How does an antibody hold a surface where lysines and arginines stand among exposed leucines and a nearby glutamate? Charged groups need partners to repay the water they lose on binding, while nonpolar groups need a close fit. That is the problem at this largely helical site on a DNA-binding response regulator from Alphaproteobacteria.

The target sequence is: MRILIADDHDLVLDAVRSLLEHELPDADISVARNGDDLRTSLATQDPEFDLALIDLRMPGITGVQDIKDLIAEFPEQRFAILSGVAGQMEIAALMESGARGFIPKTMPGDGLVAAVRLILAGQVFTPTQSETDSGADGAALTPREREVLFCLQRGESNKQIARVLDIQETTVKLHLRSLALKLEARNRTEVVVKAIQSGLIA

The starting binder is an antibody Fv with these heavy and light variable domains: VH: EVQLQESGPGLAKPSQTLSLTCSVTGSTLTGDEINWIRKFPGNKLEYMGYIDYDGDTYYNPSLKSQISITRDTSKNHYYLQLNSVTTEDTATYYCAREDEDSIYDEVWGTGTTVTVSS VL: DIVLTQSPASLPVSLGQRATISCRASKSLEYEGLVMLHWYQQKPGQPPKPLIYLGKGLASGVPARFSGSGSGTDFTLNIHPVEEEDAATYYCQHESDYLWTFGGGTKLEIK

Predicted starting complex, target first:
Amino acid sequence: MRILIADDHDLVLDAVRSLLEHELPDADISVARNGDDLRTSLATQDPEFDLALIDLRMPGITGVQDIKDLIAEFPEQRFAILSGVAGQMEIAALMESGARGFIPKTMPGDGLVAAVRLILAGQVFTPTQSETDSGADGAALTPREREVLFCLQRGESNKQIARVLDIQETTVKLHLRSLALKLEARNRTEVVVKAIQSGLIA
Amino acid sequence: EVQLQESGPGLAKPSQTLSLTCSVTGSTLTGDEINWIRKFPGNKLEYMGYIDYDGDTYYNPSLKSQISITRDTSKNHYYLQLNSVTTEDTATYYCAREDEDSIYDEVWGTGTTVTVSS
Amino acid sequence: DIVLTQSPASLPVSLGQRATISCRASKSLEYEGLVMLHWYQQKPGQPPKPLIYLGKGLASGVPARFSGSGSGTDFTLNIHPVEEEDAATYYCQHESDYLWTFGGGTKLEIK
């Protein structure tokens, strides 16, 4: 069984390697500390690794797009993400790109080993998520963004929204900008129109 | 299309009051939301303050005792006043416009350079 | 109150390579599901221009070779592949409480 771990933090690499060698004694663990070494290891391994565990943030890998590119470059390779922090949108995008799992670095060691075993057995692993975000298919809006969106539908100005929600006007502007990015909208009217078209509001 | 142009004296002496104008054209709103930013000779940027479409002002605390931002909505002009300048106020001064209706329509002027020296 | 530290201060890069610019905040820039960090580009003789909003959202007209990532206190701007027109100074910027705070800038130079 061949496993690759890609991370630029020596303490993380040593800890994960030691844990997997102890709990999976038949595992042959390889390491990469940057995107160039990672790609070299993936390109030269024949047959491919049974699993590649990739940090989301290291030299040469800086986010979801780099992982998407990597999966497309090595379509026969099984990938999972081992990372400290990621938002629900990032995790969803990684899984849609073909990643077989997302394992938080904060996970206890026995949980990490269990997740690896599940992925090697052909299952998909993701961390448990809050139920409040799972019911809105399409764009994953935060509760505050939904409140702002409702106010926009009523035709309220940024100052009116700020008073209704008891937040600063500058905060309203940032939530509106986040809505616009998520809905690919250029102005307040397009935000509302695209939200209706996406079924986020009536 | 919205365009912004700063104007000012070019040269000022220490202890004087610096007065700059931001002229806004092509706007469809009555009164724009205008930010003032300056760039020092070492390429460091500093936010100075903001006037919103209602005329309310918000200043960088580091400048609060020296700065005043005002407007004349009939001319669509916005004014920056900085009191008691020193050579450390030598910079290129920019105004930048935001629009409540157009989320990504952040437009900057070309800047005006002010040198403060004896 | 918030300090943004950019590195490197100067970044020479060859055409077609990847440029990576780091911005580190003195405290978390995450607030109510927002990443309150933006990126600006300033070419010589021009005003600053918005490049990336809210950590990763491309501003209008910005090509896909630009990307932003990061969370908490650590943020990254990537340019891949680097093109001749990308020679500029890049700033990270935080927006909160009616104030903008800028990083010290990173000058990208084409070798």
């Amino acid at each position: 069984m061949r496993i690759l771990i890609a991370d630029d933090h020596d303490l993380v690499l040593d800890a994960v390697r030691s844990l997997l060698e102890h709990e999976l004694p038949d595992a042959d663990i390889s390491v990469a500390r940057n995107g160039d070494d990672l790609r070299t290891s993936l390109a030269t391994q024949d047959p491919e690794f049974d699993l590649a565990l990739i940090d989301l943030r290291m030299p040469g890998i800086t986010g979801v797009q780099d992982i998407k590119d990597l999966i497309a470059e090595f379509p026969e390779q099984r990938f999972a993400i081992l990372s400290g922090v990621a938002g629900q949108m990032e995790i969803a995008a990684l899984m849609e790109s073909g990643a077989r799992g997302f394992i938080p670095k904060t996970m206890p060691g026995d949980g990490l080993v269990a997740a690896v075993r599940l992925i090697l057995a052909g299952q998909v692993f993701t961390p448990t998520q809050s139920e409040t975000d799972s019911g809105a298919d399409g764009a994953a809006l935060t509760p505050r963004e939904r409140e702002v969106l409702f106010c926009l539908q009523r035709g309220e100005s940024n100052k009116q929204i700020a008073r209704v929600l008891d937040i600063q006007e500058t905060t309203v502007k940032l939530h509106l900008r986040s809505l616009a990015l998520k809905l690919e909208a250029r102005n307040r009217t397009e935000v509302v129109v695209k939200a209706i078209q996406s079924g986020l509001i009536a | 299309e919205v365009q912004l142009q700063e104007s000012g004296p070019g040269l000022a002496k220490p202890s004087q009051t610096l007065s700059l104008t931001c002229s806004v054209t092509g706007s469809t709103l009555t009164g724009d939301e205008i930010n003032w930013i300056r760039k020092f000779p070492g390429n460091k940027l500093e936010y100075m303050g903001y006037i919103d479409y209602d005329g309310d002002t918000y200043y960088n605390p580091s400048l609060k005792s020296q700065i005043s931002i005002t407007r004349d909505t009939s001319k669509n002009h916005y004014y920056l006043q900085l009191n008691s300048v020193t050579t450390e106020d030598t910079a290129t001064y920019y105004c930048a416009r935001e629009d409540e209706d157009s989320i990504y329509d952040e437009v900057w002027g070309t800047g005006t350079t002010v040198t403060v020296s004896s | 109150d918030i300090v943004l530290t950019q590195s490197p201060a100067s970044l020479p890069v060859s055409l077609g390579q990847r440029a990576t610019i780091s911005c580190r905040a003195s405290k978390s820039l995450e607030y109510e599901g927002l990443v309150m960090l933006h990126w600006y580009q300033q070419k010589p003789g021009q005003p600053p221009k918005p490049l990336i909003y809210l950590g990763k959202g491309l501003a209008s007209g910005v090509p896909a070779r630009f990307s932003g990532s990061g969370s908490g206190t650590d943020f990254t701007l990537n340019i891949h592949p680097v093109e001749e027109e990308d020679a500029a100074t890049y700033y990270c910027q935080h927006e909160s409480d009616y104030l903008w705070t800028f990083g010290g800038g990173t000058k990208l130079e084409i070798k």

All structures here are models, and every effect on binding is a computed estimate that no experiment has checked. Numbering runs sequentially along each chain. Binder residues are called heavy or light, and residues without a chain name belong to the target.

At the start, heavy D52, D54 and D56 in CDR-H2 form salt bridges with K159. In CDR-H3, heavy E98 pairs with K173 and R177, while heavy I103 lies against L176, R177 and A180. The light chain covers L174 and H175 and reaches R144. Each mutant is made from, and compared with, the best design so far, called the incumbent.

What happens when neighboring CDR-H3 acids become aromatic, in heavy E100Y+D101Y? The predicted stability of the complex is about the same, and the starting design stays. Heavy Y100 keeps the hydrogen bond to the N158 backbone and still rests against N158 and R188. It loses the contact with S157 and the other hydrogen bond to N158, but also removes a negative charge near E169. Heavy Y101 retains the main-chain hydrogen bond with R188, which needs no particular side chain. Losses and gains may roughly cancel.

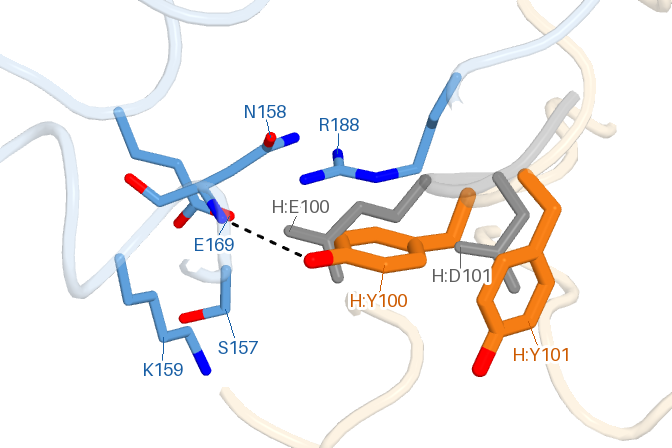
Heavy E100Y+D101Y near N158, E169 and R188, with old side chains in gray, new ones in orange and target residues in blue. Throughout, dashed lines are the polar contacts of just the one model drawn; the description keeps to bonds found in a majority of the models.

What does an added methyl group do in heavy S102T? It is predicted to stabilize the complex, and this mutant becomes the incumbent. Serine and threonine both only graze R186 and N187, so direct contacts do not explain the gain. Nearby, heavy I103 picks up contact with R188 and loses its backbone hydrogen bond with R186. The branched threonine may favor a slightly different loop shape.

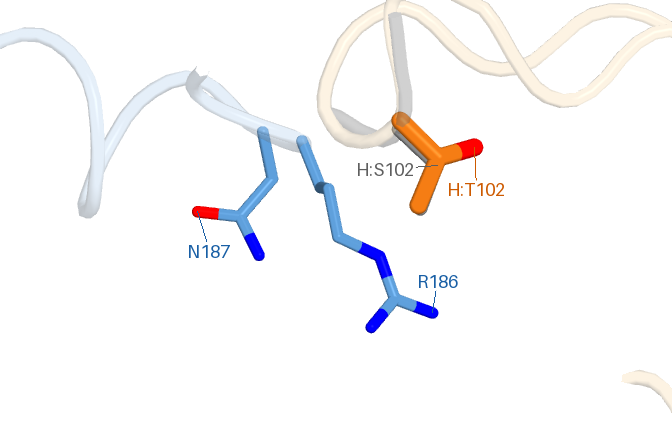
Heavy S102T beside R186 and N187.

How does the complex respond when an acid becomes its amide, in light E95Q? The mutation is predicted to destabilize it and is dropped. In the incumbent, this CDR-L3 glutamate lies against K173 and forms a salt bridge with it. Glutamine only brushes T170, and K173 pairs with heavy E33 instead. That exchange of partners may be a poor trade in this design, since heavy E33 also sits near the negative E169.

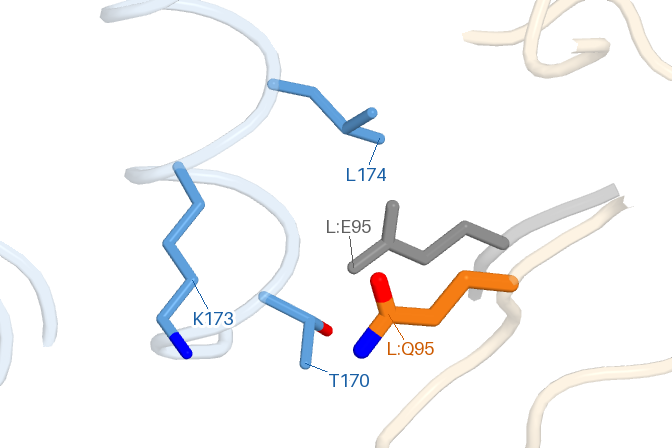
Light E95Q with T170, K173 and L174.

What comes of shortening a side chain on each chain, with heavy D56S+light Y98G? The complex is predicted to be strongly destabilized, so the incumbent stays. Serine gives up the salt bridge to K159 and finds no lasting partner. Glycine removes the ring that rested on T170 and may also loosen CDR-L3. Either loss could be costly, and this mutant cannot separate them.

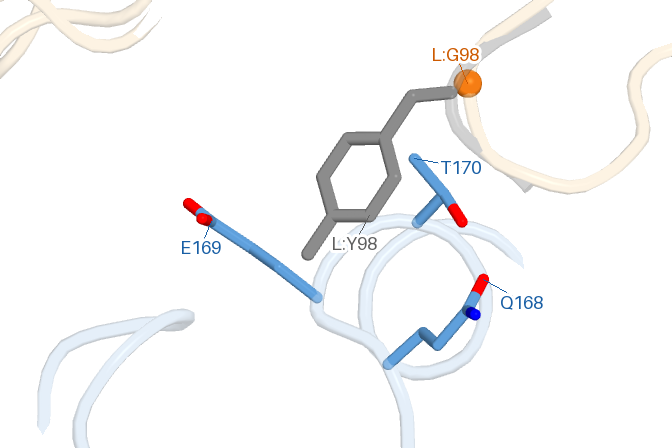
Light Y98G beside Q168, E169 and T170.

Suppose aspartates keep their shape but lose their charge, as in heavy D54N+D101N? This pair is predicted to destabilize the complex greatly and is rejected. Heavy D54 had a salt bridge with K159, and heavy D101 a main-chain hydrogen bond with R188. The mutant cannot be placed reliably on the target, so its contacts are unknown. Since heavy position 101 already accepted tyrosine in another pair, suspicion leans toward the lost charge at heavy 54, without proof.

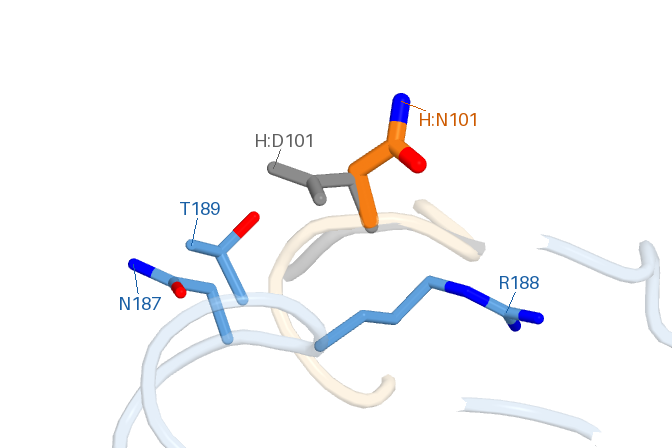
Heavy D101N near N187, R188 and T189.

What does a new acid in CDR-H3 bring, with heavy Y104D? Predicted stability hardly moves, and the mutation is not kept. In the incumbent the tyrosine makes only glancing contact with R177. Aspartate forms a salt bridge with that arginine, but heavy E98 loses its own. The new pair seems to replace an existing one, adding little overall.

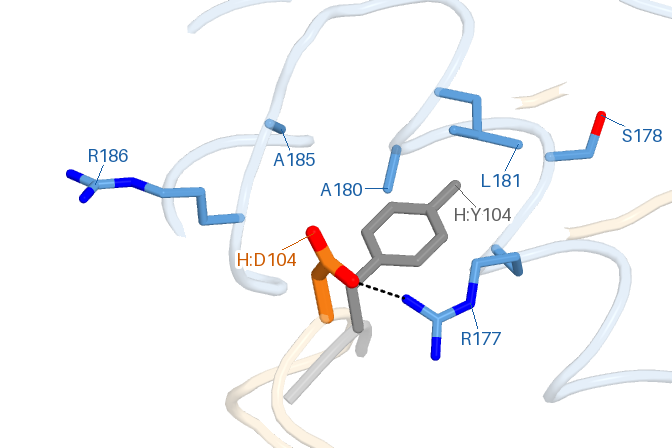
Heavy Y104D with R177, A180 and L181.

How do aromatic rings fare in CDR-H2, with heavy D54W+D56Y? They are predicted to destabilize the complex severely, and the incumbent stands. Both aspartates had been paired with K159, and the mutant yields no trustworthy binding arrangement. Rings can lie along a lysine but cannot balance its charge. Lost attraction, added bulk or both may be responsible.

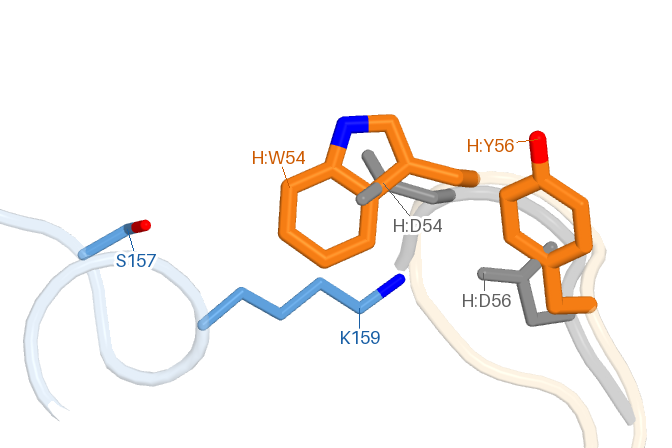
Heavy D54W+D56Y laid onto the incumbent's pose, near S157 and K159.

What follows from pairing an amide with an aliphatic side chain, in heavy E33Q+Y104L? The combination is predicted to stabilize the complex, and both mutations enter the incumbent. Glutamine removes a negative charge close to E169 and touches K173 only lightly. Leucine fits against R177, A180 and L181, where tyrosine had just skimmed R177. Light H38 also gains a hydrogen bond to R177. Less repulsion and better nonpolar contact are both plausible causes, though neither mutation is tested alone.

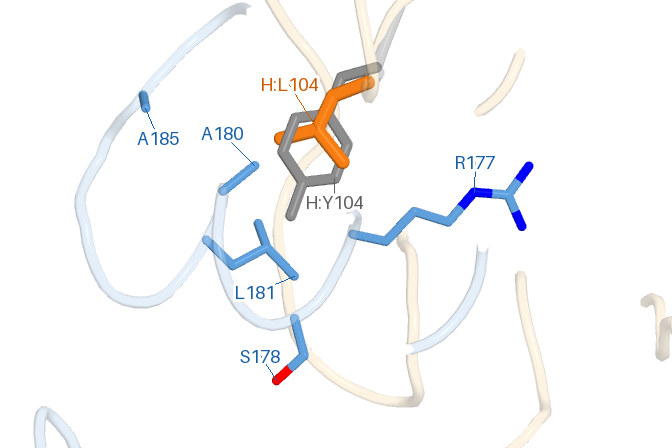
Heavy Y104L with R177, A180 and L181.

What about a small hydroxyl side chain in CDR-L3, with light E95T? The complex is predicted to be about as stable as before, and glutamate is retained. Threonine gives up salt bridges with K173 and R177 and just reaches T170, while heavy Q33 gains a hydrogen bond to K173. That new bond may compensate. Glutamine here was costly in an earlier incumbent, so the value of this charge appears to depend on the replacement, its neighbors or both.

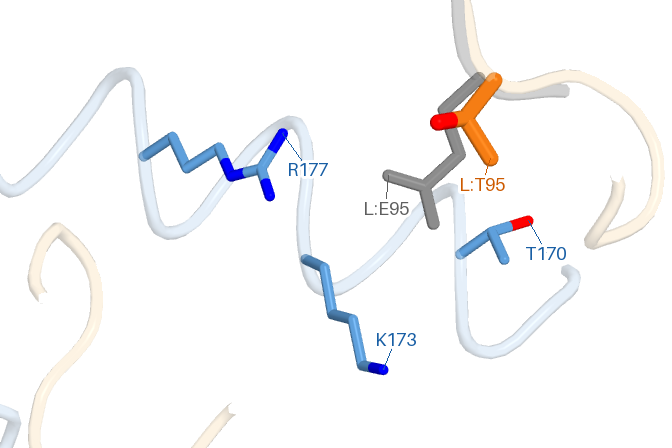
Light E95T with T170, K173 and R177.

What does a larger hydrophobic side chain do in heavy I103W? Tryptophan is predicted to destabilize the complex and is discarded. It still meets L176, R177 and A180 and gains a backbone hydrogen bond to R177, but loses isoleucine's contacts with N187 and R188 and the main-chain bond with R186. Heavy E98 and light H38 let go of R177, and heavy L104 leaves L181. The ring probably fits this spot poorly and disturbs its neighbors.

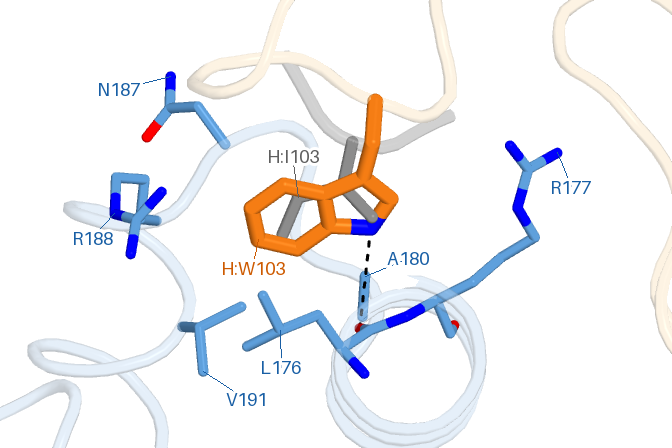
Heavy I103W among L176, R177, A180, N187 and R188.

What if charged and nonpolar positions trade character, in heavy E98I+I103R? The prediction is a large destabilization of the complex, and neither mutation is kept. Heavy I98 has no consistent partner where glutamate bridged K173 and R177. Heavy R103 gives up most of isoleucine's contacts and places a positive charge beside R177. The binder shifts, and heavy D52 and D54 lose their salt bridges with K159. Both mutations look chemically mismatched, but their shares of the loss are unknown.

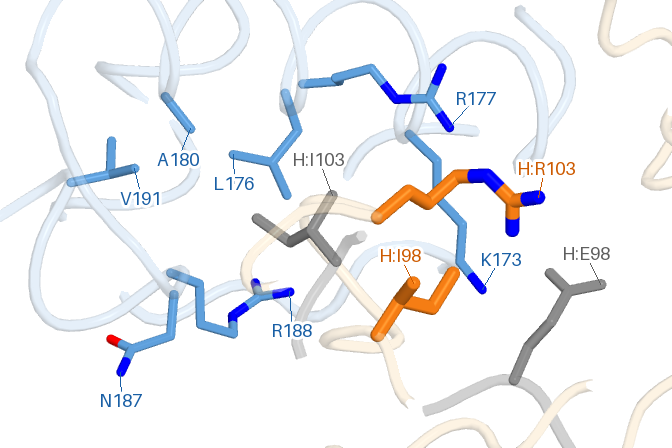
Heavy E98I+I103R with K173, L176, R177 and A180.

What is the effect of removing a CDR-L2 lysine, with light K56S? Predicted stability is essentially unchanged, and the lysine stays. Neither side chain makes a persistent contact with the target. Shedding a positive charge might seem useful against a basic surface, but this one is probably too far away to matter.

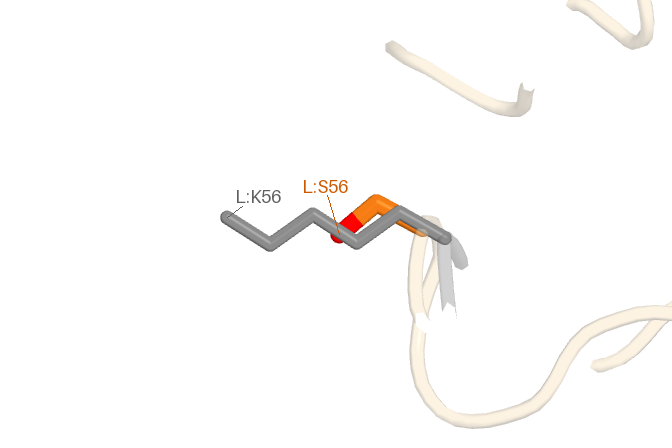
Light K56S, with no target residue close enough to be drawn.

How does CDR-H2 take heavy D52Q+Y53I? The pair is predicted neither to stabilize nor to destabilize the complex appreciably, so the incumbent remains. Heavy D52 had attracted K159 while sitting near the like-charged E169, whereas glutamine hydrogen-bonds to both. Isoleucine loses tyrosine's faint contacts with S157 and K159. Relief from repulsion may offset the lost salt bridge, and heavy D54 and D56 are still there to balance the lysine.

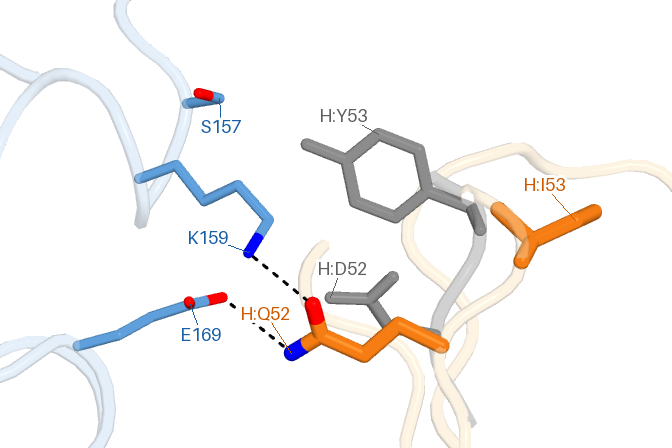
Heavy D52Q+Y53I near S157, K159 and E169.

What results from a mutation in CDR-H1 and another in the light framework, heavy G31R+light Y53Q? Together they are predicted to stabilize the complex, and both are carried forward. Arginine reaches S157, where glycine had no regular contact, and heavy Y53 now leans against K159. Light Q53 only skims R177 and L181, where tyrosine lay against R177. The added contact around S157 and K159 may account for the gain, but credit cannot be assigned to either mutation.

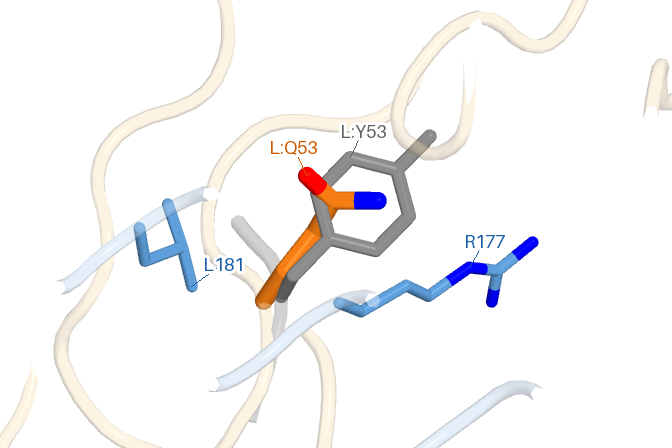
Light Y53Q beside R177 and L181.

What happens when a hydroxyl becomes a methyl, in heavy T102V? The modeled complex is about equally stable, and threonine is kept. Valine has the same marginal contact with R186 and N187, and heavy I103 regains its backbone hydrogen bond with R186. The hydroxyl therefore seems dispensable, consistent with a role in loop shape.

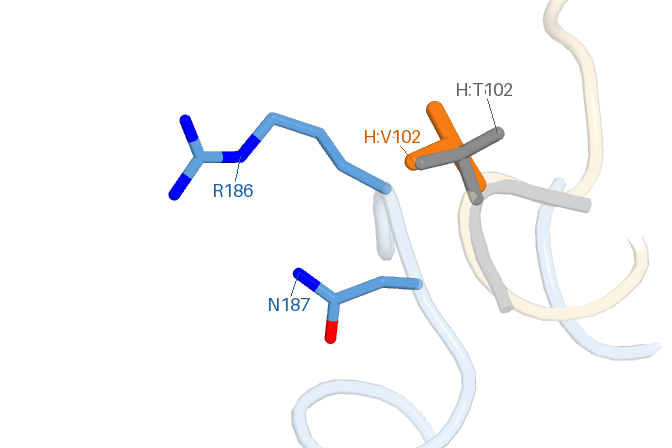
Heavy T102V beside R186 and N187.

And if one loop gains a ring while another loses one, in heavy T102Y+light Y98K? No clear change in stability is predicted, and the incumbent holds. Heavy Y102 settles against N187. Light K98 loses tyrosine's contacts with Q168 and T170 and its hydrogen bond to the E169 backbone, but makes a backbone hydrogen bond to T170. Both positions may be tolerant, or a gain at one may hide a loss at the other.

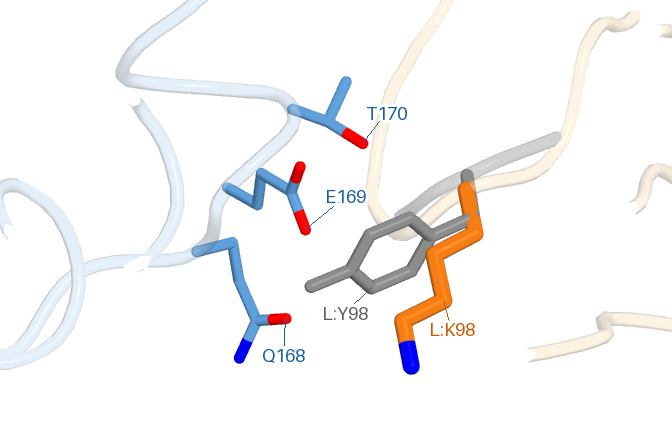
Light Y98K near Q168, E169 and T170.

How does a phenol ring compare with a branched side chain, in heavy I103Y? It is predicted to destabilize the complex, so isoleucine stays. Tyrosine keeps L176, A180, N187 and R188 and extends to V191, but loses both the close contact and the backbone hydrogen bond with R177. As with tryptophan, the likely lesson is that a compact side chain fits here better than a ring.

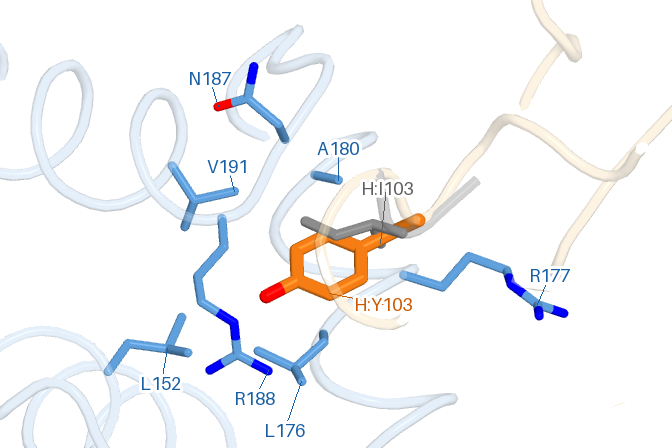
Heavy I103Y among L176, R177, A180, R188 and V191.

The best design overall carries heavy G31R+E33Q+S102T+Y104L and light Y53Q. It is predicted to form a far more stable complex than the starting antibody, and its interface is modeled with confidence.

Its sequences are: VH: EVQLQESGPGLAKPSQTLSLTCSVTGSTLTRDQINWIRKFPGNKLEYMGYIDYDGDTYYNPSLKSQISITRDTSKNHYYLQLNSVTTEDTATYYCAREDEDTILDEVWGTGTTVTVSS VL: DIVLTQSPASLPVSLGQRATISCRASKSLEYEGLVMLHWYQQKPGQPPKPLIQLGKGLASGVPARFSGSGSGTDFTLNIHPVEEEDAATYYCQHESDYLWTFGGGTKLEIK

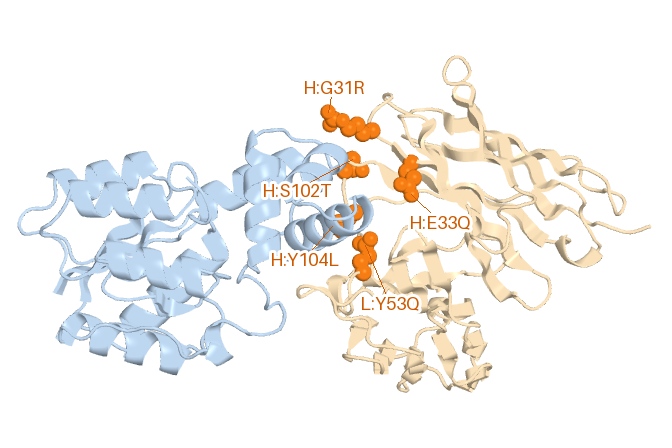
The final complex, with the target in pale blue, the binder in pale orange and side chains that differ from the start as orange spheres.

So what does this target want? The predictions favor acids aimed at its basic residues: heavy D54 and D56 at K159, and heavy E98 between K173 and R177. Every mutant that replaces one of these is predicted to be much less stable, although each also carries another mutation. Close to E169, neutral amides are acceptable, with glutamine tolerated at heavy 52 and part of a favorable pair at heavy 33. Light E95 is a reasonable choice whose charge is not always needed.

Around L176, A180, L181 and the hydrocarbon stem of R177, the models favor aliphatic side chains, most clearly isoleucine at heavy 103, with leucine beside it at heavy 104. Threonine or valine suits heavy 102, and the favored design pairs heavy R31 at S157 with light Q53. Light L34 and M36 on L174 and light E32 at R144 complete the interface, though they are never varied. The predictions argue against aromatic rings at heavy 103, a positive charge next to R177, and stripping away the acids that face K159.